User: The target is a DNA-binding HxlR family transcriptional regulator from Actinomycetes.

Target sequence: MSDYEKVCLIRGDQGRAIRALLDRVADKWSLLVIATLHDTRLRFTDLQRTVPGISQRMLTRTLGHLAEDGLVTRTSYPEVPPRVEYELTPKARTLLPHAIALADWAVQNIDSAASEPRDEDHGVRGTARRDDA

Starting antibody Fv, numbered sequentially along each chain: VH: QVQLVQSGAEVKKPGASVKVSCKAFGYIFTDYIIHWVRQAPGQGLEWVGWIIVVIGITNYAQKFQGRVTMTRDTSISTAYMELSRLRSDDTAVYYCARLNILFLALDIWGQGTMVTVSS VL: DIQMTQSPSSVSASVGDRVTIACRASESIGAYLNWYQQRPGKAPQLLIYAASLLHSGVPSRFSGSGSGTDFTLTINSLQPEDFATYYCQQNLRTPWTFGGGTKLEIK

Here is the predicted structure of the unmutated complex.
């Protein structure tokens, strides 16, 4: 039985949870946030400044999705002002090597010429493009 | 080309401090984390710590906590490691290395800086 | 701290041989394991990340396997340039820790 057939047989709430996790592996911002937190914990503003190009709105959305999926934990420390930090859950740590394997596959199988930006790619490609900033 | 270039060899006496520099070329320095790893003569590799370049947050191995300080100057794309209260067993080659965040591995290494501590 | 134990500490082999180097973690680290090659007098170089994935430019004669606590690096058809010391390294938790190294000597 193929892995595809196994996924297709899963129904209901479990199937929804599996698809949500697969979406996180495919989501650029989720992957970068998970990788950044893999061996440390950071405040929101530190995390935003560390992940290149992420907006406050996108980071808020990304952390919300990761928390819903059980991949990050938000911890509030009773200081003045309050200190809030994010860290990976054990579940997220088991997921991350699989995401790395997918990224490795992409590097090995995506056109190596795409590692250099092209002039026209910002004005012509309003659809799926891999060389966005 | 992508590379890390470190400062030259240092000879120090016990109790002194040393500051090793690591200048980055060919990539956006602030996008990366820099690790420091040392190797005593004839011995294996030992992790010292890392610094998140853009924000200056550090993580040190407990063995070095209180004696090591990692900093950077983003205007000249240079990371620094300072080790204080030197002892003879701090004699080692000190490497800086760049973390590839997508692969969580040290993909570019400096050439190493020999620090010799002798009386 | 997670301790990494490598074996053997050294091995002598001939060009064309297959060599296997073992690395054991003191607790499960999943696939959070990297391999580095260090040629004499040089800085280490990344070979393998995530236990089994080859870094760009690494020859296909190198392979990594394992998960959890037991890992291996295999070199098929050993070449003269493979004379080096090999280190495994866990990156699950700080402090990042290396194995003691395996020195490969070419006969």
């Amino acid at each position: 039985m193929s892995d595809y057939e196994k996924v297709c047989l899963i129904r209901g709430d479990q199937g929804r949870a599996i698809r949500a996790l697969l979406d996180r592996v495919a989501d650029k911002w989720s992957l970068l946030v998970i990788a950044t937190l893999h061996d440390t914990r950071l405040r929101f503003t530190d995390l935003q400044r560390t992940v290149p190009g992420i907006s406050q709105r996108m980071l808020t959305r990304t952390l919300g999705h990761l928390a819903e999926d059980g991949l990050v934990t938000r911890t509030s420390y009773p200081e003045v002002p309050p200190r809030v930090e994010y860290e990976l859950t054990p579940k997220a740590r088991t997921l991350l090597p699989h995401a790395i394997a997918l990224a490795d596959w992409a590097v090995q199988n995506i056109d190596s010429a795409a590692s250099e930006p092209r002039d026209e790619d910002h004005g012509v490609r309003g659809t799926a493009r891999r060389d966005d900033a | 080309q992508v590379q890390l270039v470190q400062s030259g060899a240092e000879v120090k006496k016990p109790g002194a401090s040393v500051k090793v520099s690591c200048k980055a070329f060919g990539y956006i320095f602030t996008d990366y984390i820099i690790h420091w790893v040392r190797q005593a003569p004839g011995q294996g590799l030992e992790w010292v710590g890392w610094i998140i370049v853009v924000i200056g947050i550090t993580n040190y191995a407990q063995k070095f906590q209180g004696r090591v300080t990692m900093t950077r100057d983003t205007s000249i794309s240079t990371a620094y490691m300072e080790l204080s209260r030197l002892r003879s067993d701090d004699t080692a080659v000190y490497y800086c290395a760049r973390l590839n965040i997508l692969f969580l591995a040290l993909d570019i290494w400096g050439q190493g800086t020999m620090v010799t501590v002798s009386s | 701290d997670i301790q990494m134990t490598q074996s053997p500490s050294s091995v002598s082999a001939s060009v064309g041989d297959r060599v296997t180097i073992a690395c054991r973690a003191s607790e499960s680290i999943g696939a959070y394991l990297n391999w580095y090659q260090q040629r004499p007098g040089k800085a280490p170089q990344l070979l393998i990340y995530a236990a089994s994935l080859l870094h760009s430019g690494v020859p296909s004669r190198f392979s990594g396997s394992g998960s959890g606590t037991d890992f291996t690096l295999t070199i098929n058809s050993l070449q003269p340039e493979d004379f080096a010391t090999y280190y495994c390294q866990q990156n699950l938790r700080t402090p990042w820790t290396f194995g003691g190294g395996t020195k490969l000597e070419i006969k």

Advisor: All structures and binding outcomes discussed here are computed predictions, not measurements.

User: In the first step, does the light-chain Y32Q variant bind the target less or more avidly than the starting design?

Advisor: Far less avidly, by prediction. Light-chain Tyr32, in CDR-L1, lies against target His38, Arg93, Leu96 and Pro97 and hydrogen-bonds to the Arg93 backbone. The variant has no reliable modelled placement, but polar glutamine is probably a poor partner for the nonpolar leucine and proline. The starting design remains the reference.

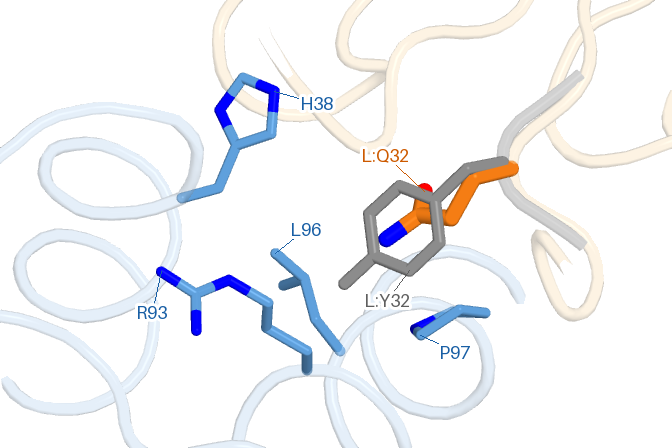
Light-chain Y32Q is overlaid on the earlier pose, with the old side chain gray, the new one orange, and target His38, Arg93, Leu96 and Pro97 blue. Only one of the repeated predictions is pictured each time, with dashes for its possible hydrogen bonds; the text goes by what most predictions agree on, which may be fewer bonds.

User: Evaluate light-chain L92G/T94I: better binder, worse binder, or equivalent?

Advisor: A much worse predicted binder, so the reference stays. In CDR-L3, Leu92 only grazes target His38, Asp39 and Arg93, while Thr94 rests against target Asp39. The variant's contacts are uncertain. Isoleucine removes a hydroxyl beside a charged residue, and glycine may loosen the loop, but either change could be responsible.

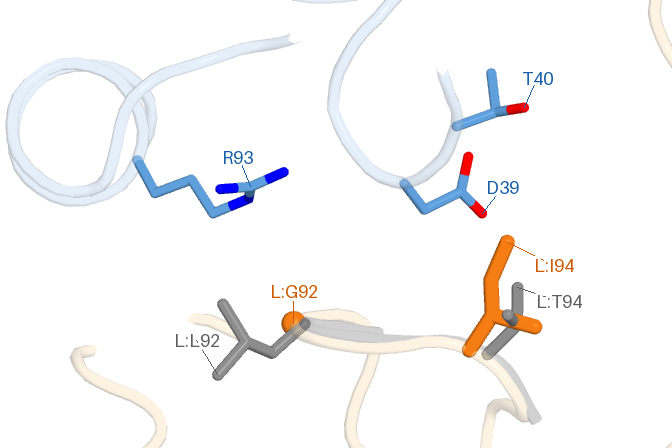
Light-chain L92G/T94I is overlaid on the earlier pose beside target Asp39, Thr40 and Arg93.

User: How does light-chain A31E compare with the reference?

Advisor: It is expected to underperform by a wide margin and is not kept. Light-chain Ala31, in CDR-L1, touches target Pro97. No dependable pose emerges with glutamate, whose length and charge plausibly fit badly where a methyl group meets a proline ring.

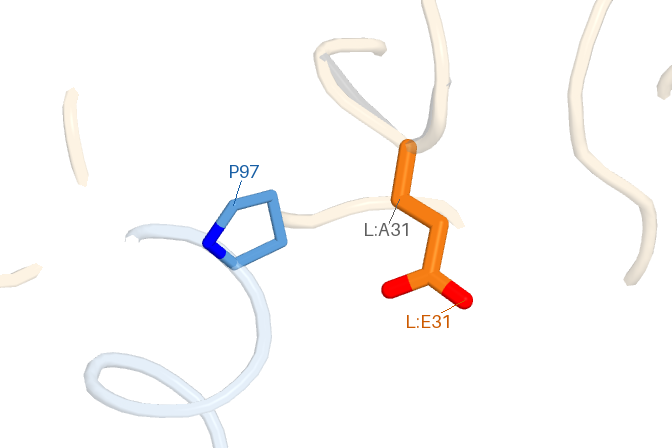
Light-chain A31E is overlaid on the earlier pose next to target Pro97.

User: Judge heavy-chain I55A: does binding drop?

Advisor: No, predicted binding holds about steady. Heavy-chain Ile55, in CDR-H2, contacts target Asp46 and Arg49, whereas alanine keeps only Arg49. The pose shifts, and heavy-chain Ile57 gains contact with target Leu42. Bulk at position 55 seems dispensable, but with no advantage to alanine, the reference keeps isoleucine.

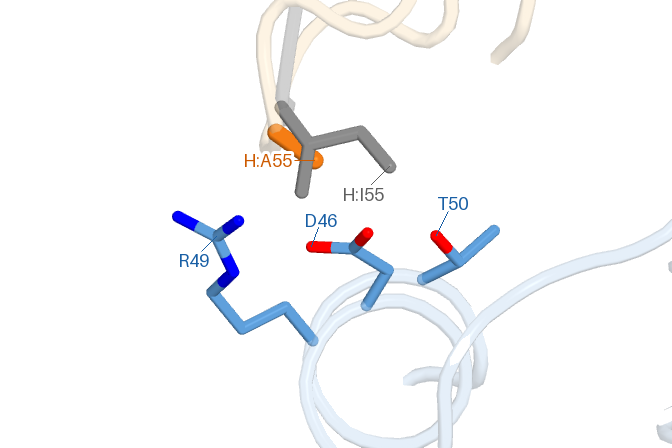
Heavy-chain I55A is shown with target Asp46, Arg49 and Thr50.

User: Does heavy-chain V54W/light-chain L53Y strengthen or weaken the complex?

Advisor: It greatly weakens the modelled complex, and neither change is kept. Heavy-chain Val54, in CDR-H2, brushes target Arg49 and Thr50. Light-chain Leu53, in CDR-L2, nestles against target Ile100, Ala101 and Asp104 on a helix. The variant cannot be placed with confidence. A large aromatic ring might crowd either site, and this step does not separate the two.

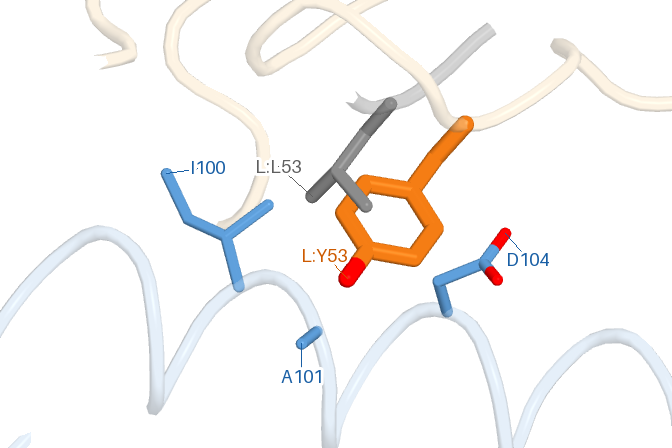
Light-chain L53Y is shown with target Ile100, Ala101 and Asp104.

User: Would heavy-chain I57K bind less well than the reference?

Advisor: No, it is predicted to bind better and becomes the new reference. Heavy-chain Ile57, in CDR-H2, leans on target Asp46. Lysine instead hydrogen-bonds to target Thr40 and the Arg41 backbone while lying along Leu42. It probably suits this target loop because it offers a hydrogen-bond donor at the end of a long nonpolar stem.

The pose also shifts. Heavy-chain Val54 now sits against target Arg49 and hydrogen-bonds to it through its own backbone, while heavy-chain Ile52 leaves target Leu42 and light-chain Ala31 leaves target Pro97.

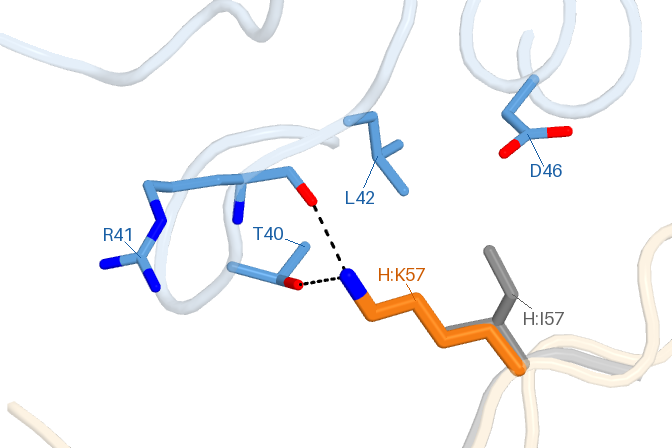
Heavy-chain I57K is shown with target Thr40, Arg41, Leu42 and Asp46.

User: Does heavy-chain F103R/light-chain L53A bind less or more avidly than this reference?

Advisor: About equally avidly in the predictions, so the reference is unchanged. Heavy-chain Phe103, in CDR-H3, covers target Ala103 and Asp104, and arginine trades that for a salt bridge to Asp104. Shortening light-chain Leu53 gives up target Ile100 and Ala101 and leaves only a glancing touch on Asp104.

Elsewhere, heavy-chain Leu102 moves from target Ala103 to target Leu32, light-chain Ala31 regains target Pro97, and light-chain Trp96 settles against target Asp39. Gains and losses may cancel, so neither change can be called neutral alone.

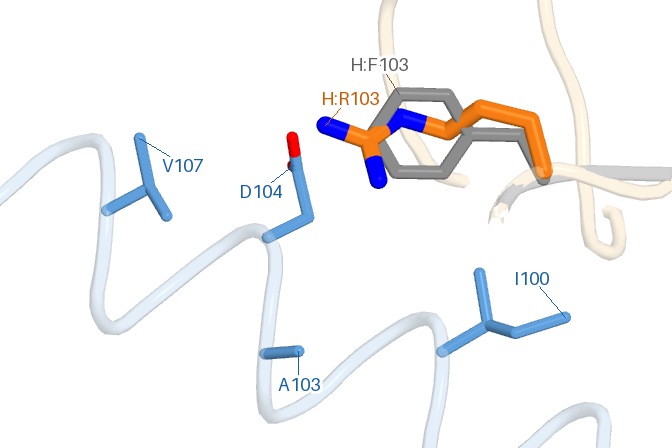
Heavy-chain F103R is shown with target Ile100, Ala103, Asp104 and Val107.

User: Is light-chain Y32L a better, worse or equivalent binder?

Advisor: A better binder, as computed, and the change joins heavy-chain I57K in the reference. Before the change, light-chain Tyr32 contacts target His38, Arg93 and Pro97 and hydrogen-bonds to the Arg93 backbone. Leucine forgoes that bond and fits against target Leu96 and Pro97. Heavy-chain Phe103 gains target Ile100 and Val107, and light-chain Ala31 regains target Pro97, while heavy-chain Ile101 and Leu102 lose target Thr36 and Leu31, respectively.

Glutamine and leucine both remove the tyrosine ring and hydroxyl, yet their outcomes are opposite. Although the backgrounds differ at heavy-chain position 57, this suggests that nonpolar contact matters more here than the hydrogen bond.

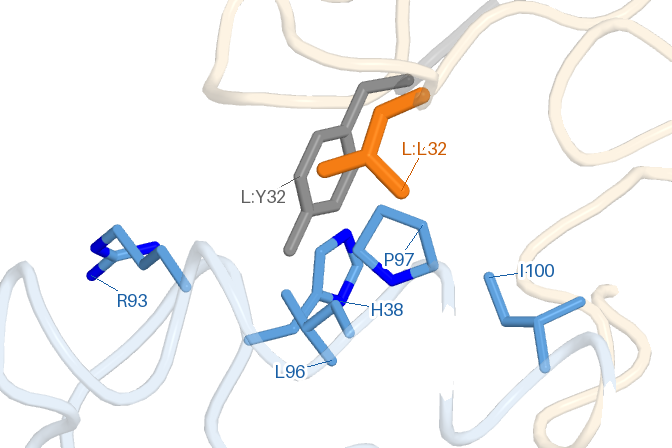
Light-chain Y32L is shown with target His38, Arg93, Leu96, Pro97 and Ile100.

User: Evaluate how heavy-chain K57T/light-chain L92E affects this binder.

Advisor: It is predicted to fall far short of the reference and is set aside. Heavy-chain Lys57 hydrogen-bonds to the target Arg41 backbone and contacts Leu42, whereas threonine merely skims target Asp46. Light-chain Leu92 has only faint contact with target His38 and Arg93, and glutamate there bonds to Arg93 through its own backbone. In the shifted pose, heavy-chain Ile52 regains target Leu42 and heavy-chain Val54 loses target Thr50. Losing lysine's reach is a plausible cause, given its earlier benefit, but glutamate may contribute too.

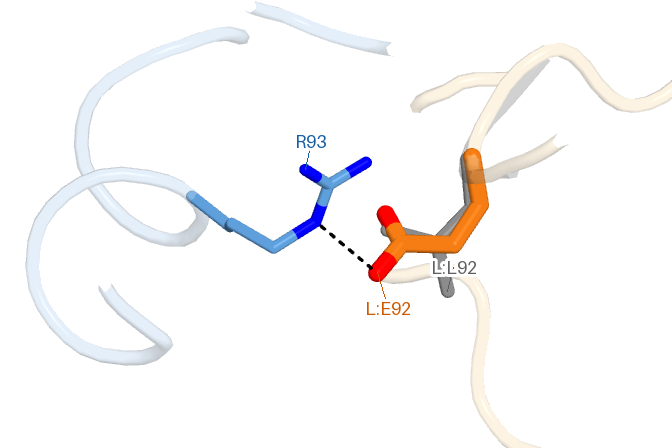
Light-chain L92E is shown with target Arg93.

User: Does binding drop with heavy-chain D31N/N100G?

Advisor: Yes, predicted binding drops sharply, so the reference stands. Heavy-chain Asp31, in CDR-H1, touches target Pro52. Asparagine keeps that contact and adds target Asp121, hydrogen-bonding to its backbone. Position 100 in CDR-H3 has no consistent target contact as either asparagine or glycine.

The pose shifts, however. Heavy-chain Trp50 no longer rests on target Asp39, and heavy-chain Ile101 loses target Ala35. Heavy-chain Leu102 moves from target Ala103 to Ile100, and heavy-chain Phe103 picks up target Ala35 and Thr36. Glycine may unsettle CDR-H3, though this step cannot assign the loss to one change.

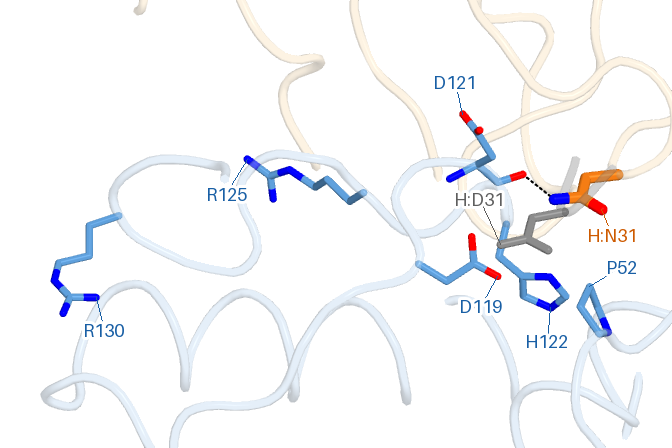
Heavy-chain D31N is shown with target Pro52, Asp119, Asp121, His122, Arg125 and Arg130.

User: Does heavy-chain I34M strengthen or weaken the complex?

Advisor: It does neither appreciably in the predictions and is not carried forward. Neither isoleucine nor methionine at this CDR-H1 position steadily engages the target. The pose shifts, but with no evident benefit.

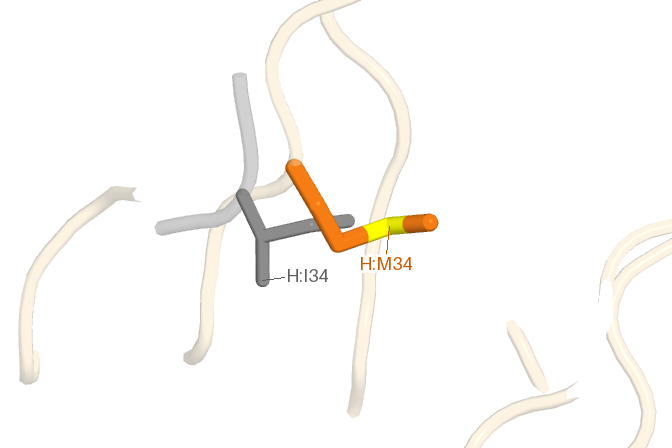
Heavy-chain I34M is shown with no target residue near enough to draw.

User: Would heavy-chain I28Y bind less well than the reference?

Advisor: No, it is expected to bind about as well, and the reference stays. Heavy-chain Ile28, in CDR-H1, makes no lasting contact with the target, and the larger tyrosine finds none either.

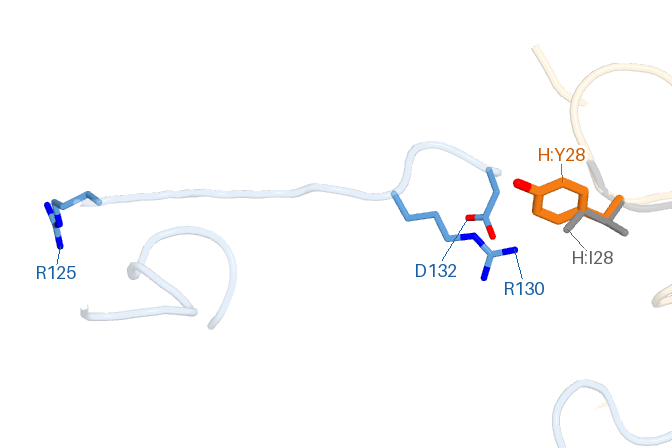
Heavy-chain I28Y is shown with target Arg125, Arg130 and Asp132.

User: Does heavy-chain Y32K bind less or more avidly?

Advisor: About equally avidly, by prediction, so tyrosine stays. The pose moves, but this CDR-H1 position has no stable target partner before or after, which may explain why the added charge matters little.

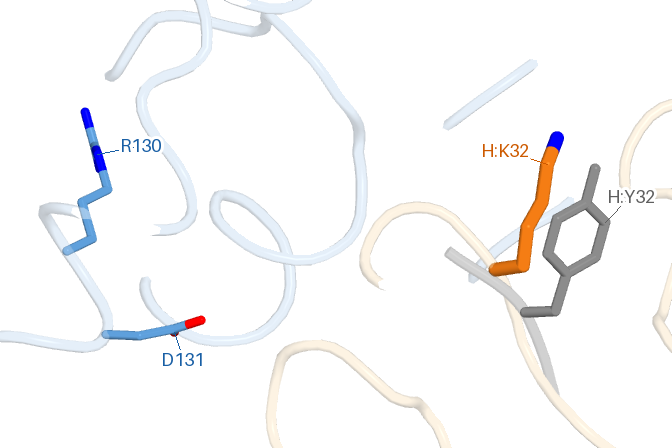
Heavy-chain Y32K is shown with target Arg130 and Asp131.

User: Evaluate heavy-chain I33W/light-chain T94S: better, worse, or equivalent?

Advisor: A better predicted binder, and both changes enter the reference. Heavy-chain Ile33, in CDR-H1, has no regular target contact, whereas tryptophan reaches target Thr36 and His38. Light-chain Thr94 simply rests on target Asp39, while serine hydrogen-bonds to it through both side chain and backbone.

Heavy-chain Lys57 regains its bond to target Thr40 but leaves Leu42, heavy-chain Ile101 regains target Thr36, and the light-chain Asn91 backbone loses its bond to target His38. The broad ring may fill a gap and the small hydroxyl side chain may align better with the carboxylate, but neither change can be credited alone.

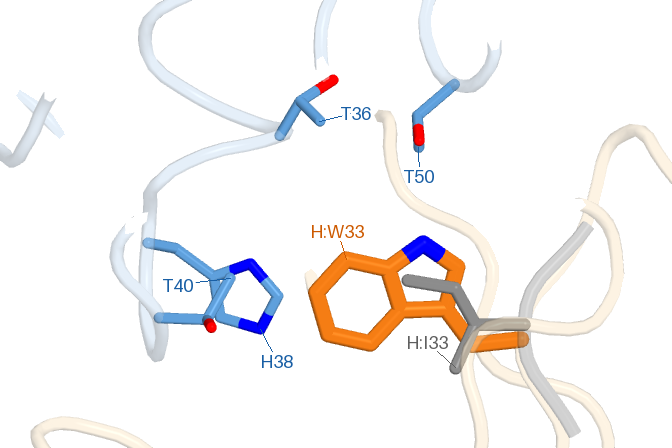
Heavy-chain I33W is shown with target Thr36, His38, Thr40 and Thr50.

User: Which design ranks best overall?

Advisor: The one combining heavy-chain I33W/I57K with light-chain Y32L/T94S. It is predicted to bind far better than the starting design, and its interface is modelled with confidence.

Its sequence: VH: QVQLVQSGAEVKKPGASVKVSCKAFGYIFTDYWIHWVRQAPGQGLEWVGWIIVVIGKTNYAQKFQGRVTMTRDTSISTAYMELSRLRSDDTAVYYCARLNILFLALDIWGQGTMVTVSS VL: DIQMTQSPSSVSASVGDRVTIACRASESIGALLNWYQQRPGKAPQLLIYAASLLHSGVPSRFSGSGSGTDFTLTINSLQPEDFATYYCQQNLRSPWTFGGGTKLEIK

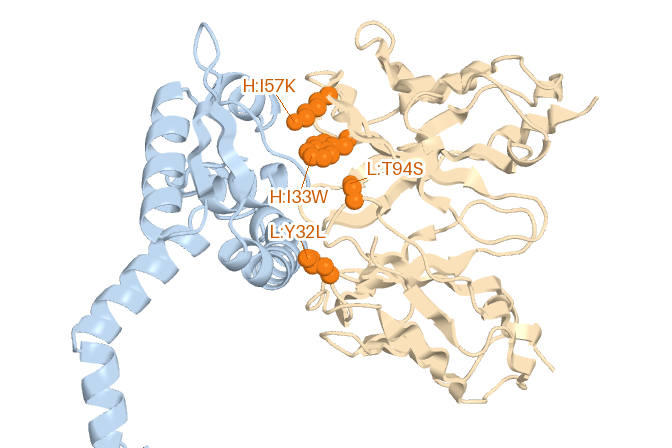
The whole final complex is shown with the target pale blue, the binder pale orange, and side chains that differ from the start as orange spheres.

User: What does this target want from a binder?

Advisor: The predictions favor nonpolar cover along the target helix from Leu96 to Asp104. Light-chain Ala31, Leu32, Ala50 and Leu53 and heavy-chain Leu102, Phe103 and Leu104 supply it, while light-chain Tyr49 adds a hydrogen bond to target Asp104. Near target Pro97, they favor a small residue at light-chain position 31 and leucine at 32.

At the target loop from His38 to Leu42, they favor hydrogen-bond donors: heavy-chain Trp50 and light-chain Ser94 and Trp96 for target Asp39, and the long heavy-chain Lys57 for target Thr40 and the Arg41 backbone. An aromatic ring at heavy-chain position 33 meets target Thr36 and His38, with a benefit seen only alongside light-chain Ser94.

The changes at heavy-chain positions 28, 32, 34 and 55 make little predicted difference. The predictions argue most directly against glutamate at light-chain position 31 and glutamine at 32. As pairs, they also disfavor light-chain L92G/T94I, heavy-chain D31N/N100G, heavy-chain V54W/light-chain L53Y and heavy-chain K57T/light-chain L92E. Those results suggest caution with glycine in the CDR3 loops, added bulk at existing contacts, and shortening heavy-chain Lys57.